Interviewer: What is the target?

Designer: A Uma2 family endonuclease from an Anaerolineae bacterium, possibly just one domain of it.

Interviewer: The target sequence is: MTVQQQLITAAQFWSMASLASDKQHELVKGELIEMPPPNRVNSILAAFLVYALRKHIEEAEIEGYVLGADGGYTLSEMDVRVPDVSFIFKSRLPNPADREAIIAPDIAVEVISPSETPRLVHEKTALYLQAGTSLVWNIYPEDKIVEVWTSGDSNTLRMQMLDSTHTLTGGIILPKFSVAIDLIFKQIIP

The starting nanobody, numbered sequentially rather than by an antibody scheme, is: QVQLVESGGGLVQAGGSLRLSCAASGRTDRIIVVGWFRQAPGKEREIVGAILTRIGDTYYADSVRGRVTISRDYAQNTVYLQMNSLKPEDTAVYYCAAAGPSDDEDVTEESLYNYWGQGTQVTVSS

Folding the sequences together gives this model.
């Protein structure tokens, strides 16, 4: 049976007892969305990227947080999204326990499953960038490509498509961060 | 929409010092890097140095290394270029430039920078 829910705010989202279930939720334009079961391939890739980011910021003495797949962001009064991996400078998140604060990560990483439509992927990417994210990395395990999204001029978005011959970098937001895309996808080779 | 205004230029004797200021207004939360460029008469515009606003790291061109310092006043959204031991060859129009998020890492490239000030003249007499 399908039940149509009324739209809710991010504040209401965070207060709901339904967040106590073993299912993860997002808030999309006020609509509560139950997320699909975990994908092991996505988890392997996310864990590697948490490691790569954490290693870099420790070596570079950058003060920031690297979050895994359970760390949600309130991106607007009607949007709460949970990236697979994220990075945020500590200066932008003085109280990490305040989940209702409206703030976007500096870097958001999504590992894209085959069940996700291009429309939904692009909507989420645009939302991160509009909310203030500097870089979005969309990782496609089946195609072995990475999309790097940034804001462009005059309310446009820019995308660079990278394959295994390229290196993923942090741009000017995370200087000297680099990881070979070939190395990313080697993590899931049987 | 970011607006940049340089100030502090003028005439100075060789060996002297000068501090340039770059005041930013508008959507300054989008600025990730601020660069200083200069253009001498008849020459191409060249980088002097840059500062990454999130982490405070700086870059300096070899031609000015050891003679300039870039610093930032976070409360006033202002970046400073302190120039010491000035030489006549430092005579140029000095520009402040800023960029938002980018997957490009080369802070020395003019194409990285989306916002430019109008420039301030520095003249170093011998």
């Amino acid at each position: 049976m399908t039940v149509q829910q009324q739209l809710i705010t991010a504040a209401q989202f965070w207060s709901m007892a339904s967040l106590a279930s073993d299912k993860q939720h997002e808030l999309v334009k006020g609509e509560l969305i139950e997320m699909p079961p975990p994908n092991r391939v996505n988890s392997i890739l996310a864990a590697f990227l948490v490691y790569a980011l954490r290693k870099h910021i420790e070596e570079a003495e950058i003060e920031g947080y690297v979050l895994g797949a359970d760390g949600g962001y309130t991106l607007s009064e009607m949007d709460v999204r949970v990236p697979d991996v994220s990075f945020i400078f500590k200066s932008r998140l003085p109280n990490p326990a305040d989940r209702e604060a409206i703030i976007a990560p500096d870097i958001a990483v999504e590992v894209i499953s085959p069940s996700e439509t291009p429309r939904l992927v692009h909507e989420k990417t645009a939302l991160y960038l509009q909310a203030g994210t500097s870089l979005v990395w969309n990782i496609y395990p089946e195609d072995k490509i990475v999309e790097v999204w940034t804001s462009g001029d005059s309310n446009t978005l820019r995308m660079q498509m990278l394959d295994s011959t390229h290196t993923l970098t942090g741009g000017i937001i995370l200087p000297k961060f680099s990881v070979a895309i070939d190395l990313i996808f080697k993590q899931i080779i049987p | 929409q970011v607006q940049l205004v340089e100030s502090g230029g003028g005439l100075v004797q060789a060996g002297g010092s000068l501090r340039l200021s770059c005041a930013a207004s508008g959507r300054t939360d989008r600025i990730i890097v601020v660069g200083w460029f200069r253009q001498a008469p008849g020459k191409e515009r060249e980088i002097v140095g840059a500062i990454l606003t999130r982490i405070g790291d700086t870059y300096y061109a070899d031609s000015v290394r050891g003679r300039v310092t870039i610093s930032r006043d976070y409360a006033q959204n202002t970046v400073y270029l302190q120039m010491n031991s000035l030489k006549p060859e430092d005579t140029a129009v000095y520009y402040c430039a800023a960029a938002g998020p980018s997957d490009d890492e080369d802070v020395t490239e003019e194409s990285l920078y989306n916002y430019w000030g109008q420039g301030t003249q520095v003249t170093v007499s011998s």

Where is the site?

Designer: It centres on the target's Gly171 to Lys176 loop, with Phe89, Arg92, Asp106 and Ser134 nearby. All structures and effects here are computed predictions for that interface, not measurements.

Interviewer: What does R54Y, in the binder's CDR2, do?

Designer: Computed binding goes down. Arg54 lies against the target's Phe89 and forms a salt bridge with its Asp106, despite sitting near the like-charged Arg92. Tyrosine cannot keep that bridge, and the variant has no reliable placement.

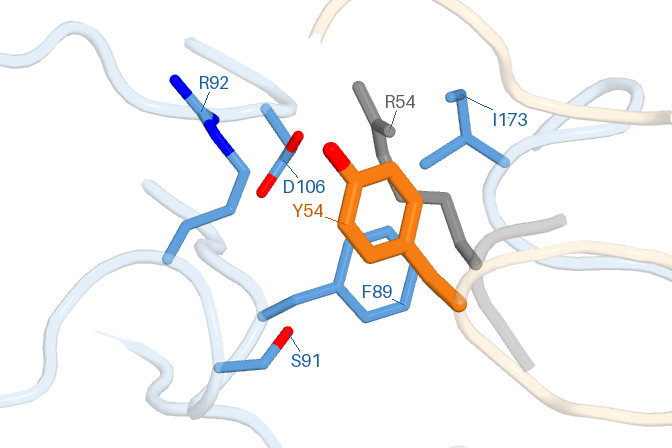
R54Y near the target's Phe89, Arg92 and Asp106, with the old side chain gray, the new one orange and target residues blue. In every panel, a dashed line is a polar contact in that particular model; a bond that most other predictions lack is treated as absent in the text.

Interviewer: And R54T?

Designer: It is predicted to be very damaging, again with uncertain docking. Threonine is short and neutral, so both results suggest that the starting design depends on the salt bridge.

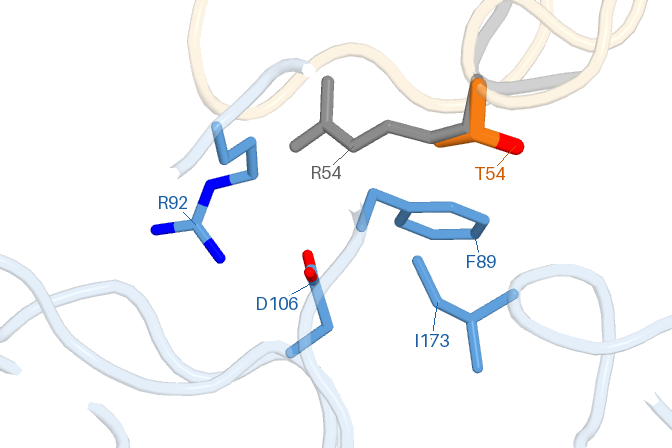
R54T near the target's Phe89, Arg92 and Asp106.

Interviewer: How about I55N/S102F/E105D?

Designer: Computed binding drops sharply, and no dependable pose emerges. Ile55 had nestled among the target's Ile62, Phe89 and Pro175, a greasy patch ill suited to asparagine. In CDR3, Ser102 had a backbone-to-backbone hydrogen bond with target Ile172, and Glu105 lay against Gly171. Any of the changes could be responsible.

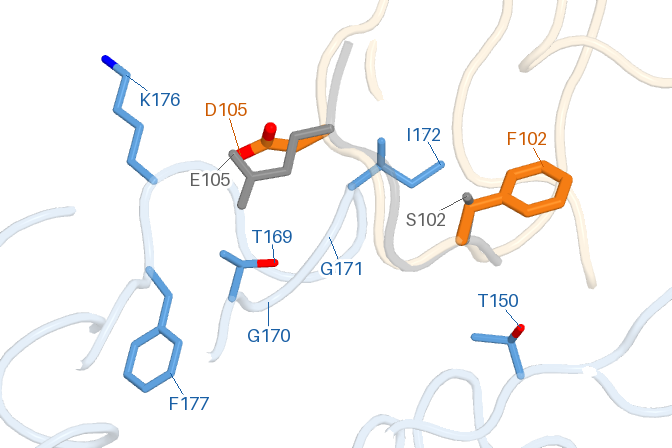
S102F and E105D, laid onto the earlier pose, near target Gly171, Ile172 and Lys176.

Interviewer: What comes of R30D/G100A/N114D?

Designer: A large fall in computed binding, with the placement unresolved. Arg30 had no consistent contact, while Gly100 and Asn114 only grazed the target's Ile172 and Asp153 respectively. Such faint contacts don't explain the loss.

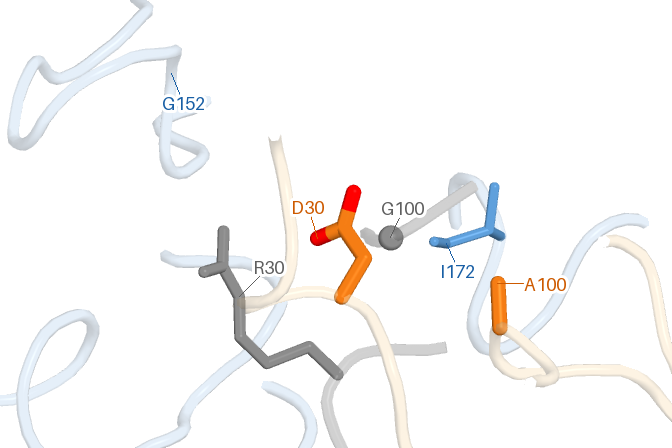
R30D and G100A with the target's Gly152 and Ile172.

Interviewer: And E105Y by itself?

Designer: That is predicted to be highly damaging. Glu105 rests on the target's Gly171, and perhaps a bulky ring cannot fit so close to the backbone, though the docking is too uncertain to tell. The starting design remains the current lead.

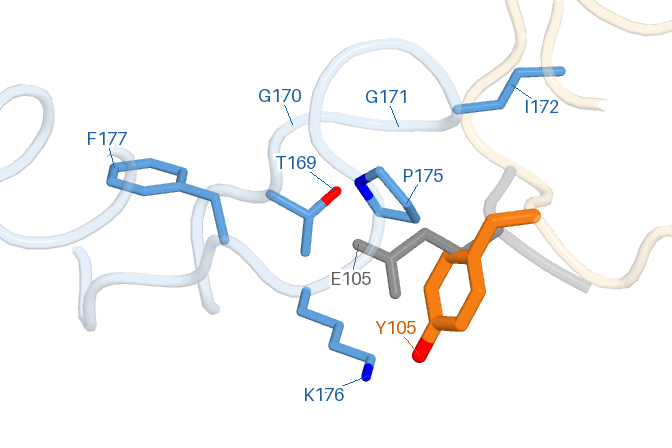
E105Y near the target's Gly171, Pro175 and Lys176.

Interviewer: Next is I32Y/V33L, in CDR1.

Designer: Computed binding goes up, making this the current lead. Tyr32 keeps isoleucine's contacts with target Ile172 and Ile173 and adds hydrogen bonds to target Asp106 and Ser134. Leu33 touches Ile172, as valine did. Elsewhere, the binder's Arg30 gains a hydrogen bond to the Gly132 backbone, Leu52 reaches Ile172, and Arg54 loses its salt bridge. Neither change can take sole credit.

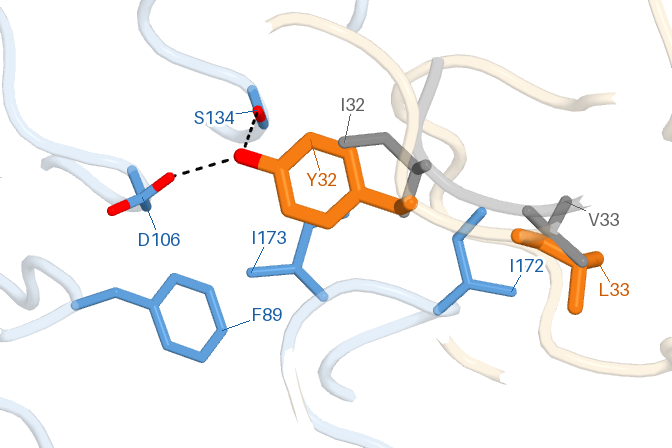
I32Y and V33L near the target's Asp106, Ser134, Ile172 and Ile173.

Interviewer: What about R30K/L33R/S102N on that design?

Designer: Computed binding goes down steeply, and the model cannot settle on a pose. Lysine may not reproduce Arg30's bond to target Gly132, arginine puts a charge where Leu33 met hydrophobic Ile172, and asparagine may disturb Ser102's backbone pairing. These possibilities cannot be separated.

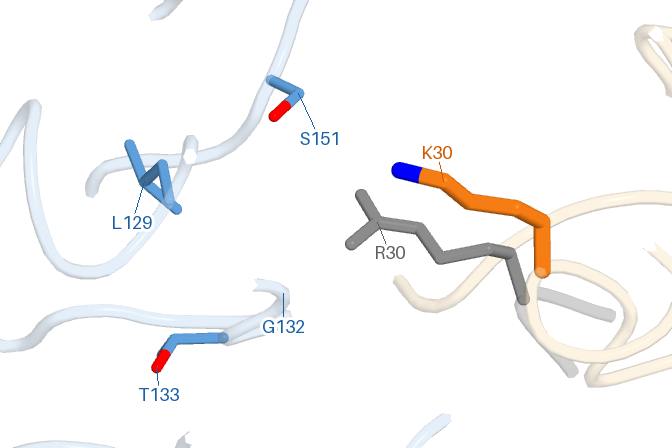
R30K, laid onto the earlier pose, near target Gly132 and Thr133.

Interviewer: And Y32F/D106S/V107I, where Asp106 is the binder's own?

Designer: The combination is predicted to be advantageous and becomes the current lead. Phe32 gives up tyrosine's hydrogen bonds but stays against target Ile172 and Ile173, suggesting that hydrophobic contact matters more than the hydroxyl. In CDR3, position 106 makes no lasting contact before or after, and Ile107 newly brushes Ile172. The source of the gain is unclear.

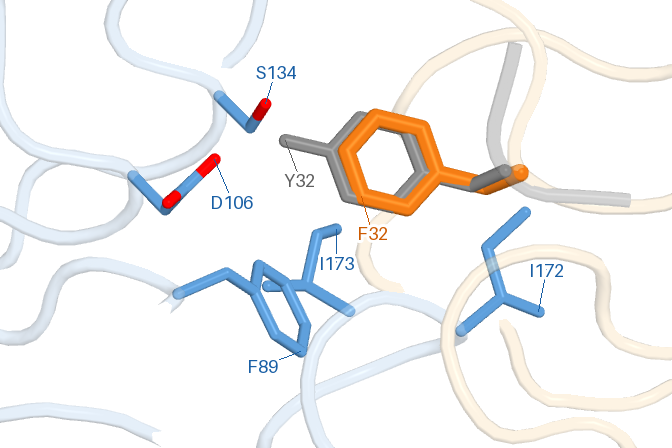
Y32F near the target's Phe89, Ser134, Ile172 and Ile173.

Interviewer: How does P101K fare?

Designer: Computed binding falls a long way. Pro101 sits against the target's Ser134, and its ring restricts the CDR3 backbone. Flexible, charged lysine may sacrifice both fit and loop shape, but there is no trustworthy pose to confirm it.

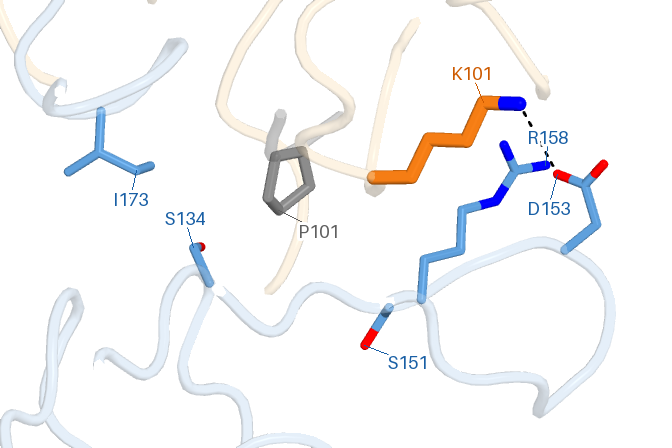
P101K near the target's Ser134, Asp153 and Ile173.

Interviewer: What happens with R30L/I107N?

Designer: The pair is predicted to be severely damaging, leaving the binder's position in doubt. Leucine's side chain cannot replace Arg30's hydrogen bond to target Gly132, and polar asparagine replaces Ile107's light hydrophobic touch on Ile172. Either could matter.

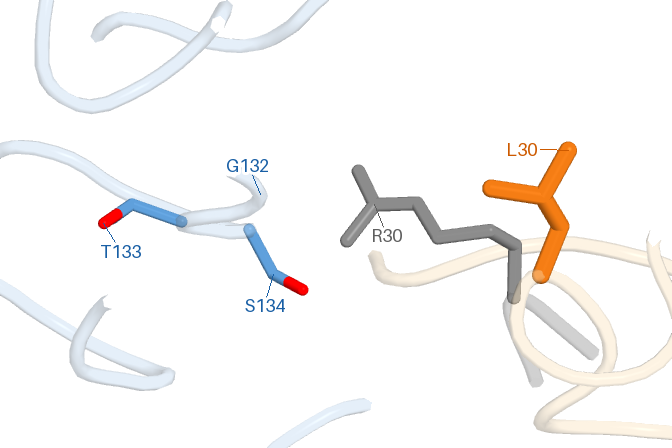
R30L, laid onto the earlier pose, near target Gly132, Thr133 and Ser134.

Interviewer: And D104Y?

Designer: Computed binding goes down heavily, with no convincing docking. Asp104 only skims the target's Gly171 and Ile172, so its contacts offer little explanation. It might help shape CDR3.

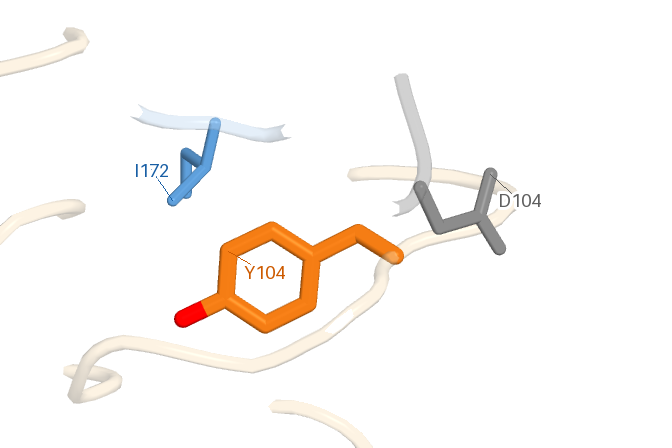
D104Y beside the target's Ile172.

Interviewer: What does R54T do on the current lead?

Designer: Here it is predicted to be tolerated, with computed binding about level. Arg54 no longer has a salt bridge to lose, which probably explains the contrast with before. Threonine keeps the contact with target Phe89 and adds Pro175. The binder's Asp57 gains a salt bridge to Lys176, Arg30 bonds to Ser134 and Phe32 reaches Phe89, while Glu105 loses a hydrogen bond that the current lead makes to the Lys176 backbone. The change is not kept.

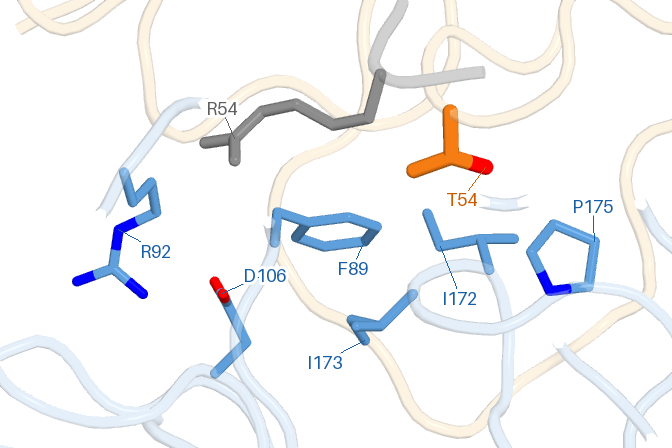
R54T near the target's Phe89, Arg92 and Pro175.

Interviewer: And D103N, in CDR3?

Designer: Computed binding is essentially unchanged, so the current lead stands. Like aspartate, asparagine lies against the target's Val148 and Thr150 and hydrogen-bonds to Gln160. The negative charge appears dispensable when size and polarity are preserved.

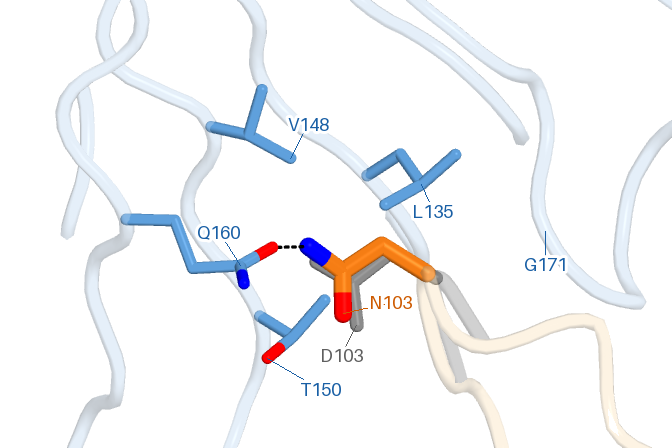
D103N near the target's Val148, Thr150 and Gln160.

Interviewer: What about E105M?

Designer: It is predicted to be strongly damaging. Methionine keeps the contact with target Gly171 and adds Ile172 and Pro175, but cannot make glutamate's hydrogen bond to the Lys176 backbone. As with tyrosine, a more hydrophobic side chain seems a poor substitute. That bond may not be the whole reason, since R54T loses it without a net cost.

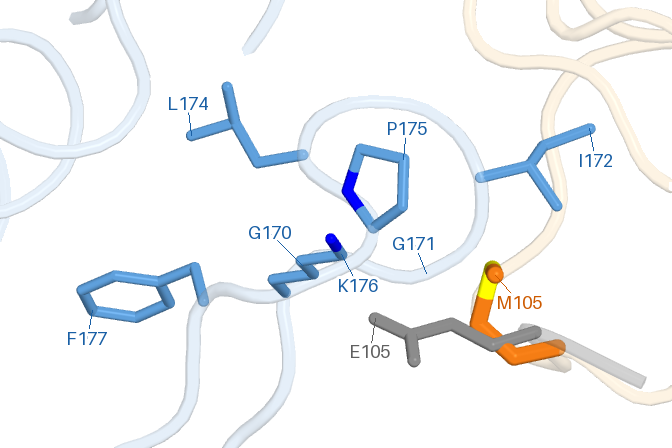
E105M near the target's Gly171, Ile172, Pro175 and Lys176.

Interviewer: And R54Y on the current lead?

Designer: Computed binding goes up, and the change is kept. Tyr54 lies against both the target's Phe89 and its Arg92, replacing a like-charge encounter with a ring suited to aromatic and cationic neighbours. The binder's Phe32 also reaches Phe89, though Leu52 leaves Ile172 and Asp103 leaves Val148. The change that hurt the starting design probably helps now because the salt bridge is already gone.

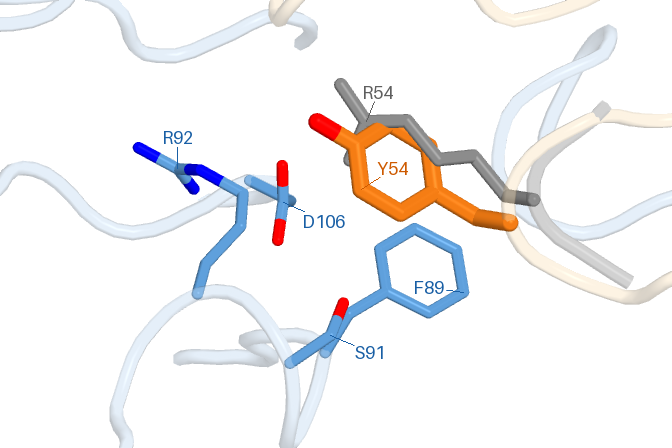
R54Y near the target's Phe89, Ser91, Arg92 and Asp106.

Interviewer: Which design is best overall?

Designer: That one, carrying I32F/V33L/R54Y/D106S/V107I. Its interface is confidently modelled, and its computed binding is far above the start's. Its sequence is: QVQLVESGGGLVQAGGSLRLSCAASGRTDRIFLVGWFRQAPGKEREIVGAILTYIGDTYYADSVRGRVTISRDYAQNTVYLQMNSLKPEDTAVYYCAAAGPSDDESITEESLYNYWGQGTQVTVSS

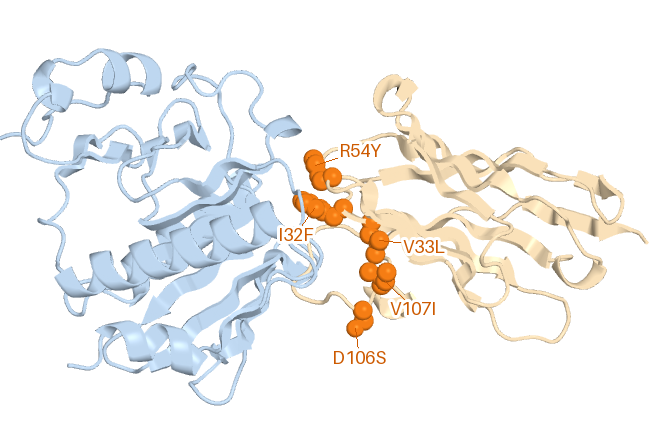
The final complex, with the target pale blue, the binder pale orange and side chains that differ from the start as orange spheres.

Interviewer: So what does this target want from a binder?

Designer: The predictions favor hydrophobic cover: the binder's Phe32 on the target's Phe89, Ile172 and Ile173, Leu52 on Pro175, and Ile55 among Ile62, Phe89 and Pro175. An aromatic ring at binder position 54 suits Phe89 and Arg92, provided that position isn't supplying a salt bridge.

Around this core, they favor hydrogen bonds to the target's backbone: Arg30 to Gly132, Ser102 to Ile172 and Glu105 to Lys176. Binder position 103 accepts aspartate or asparagine. Keep Pro101, and avoid tyrosine at 104 and tyrosine or methionine at 105. Replacing Arg30, Ile55 or Ser102 also looks risky, though each is only changed alongside other residues.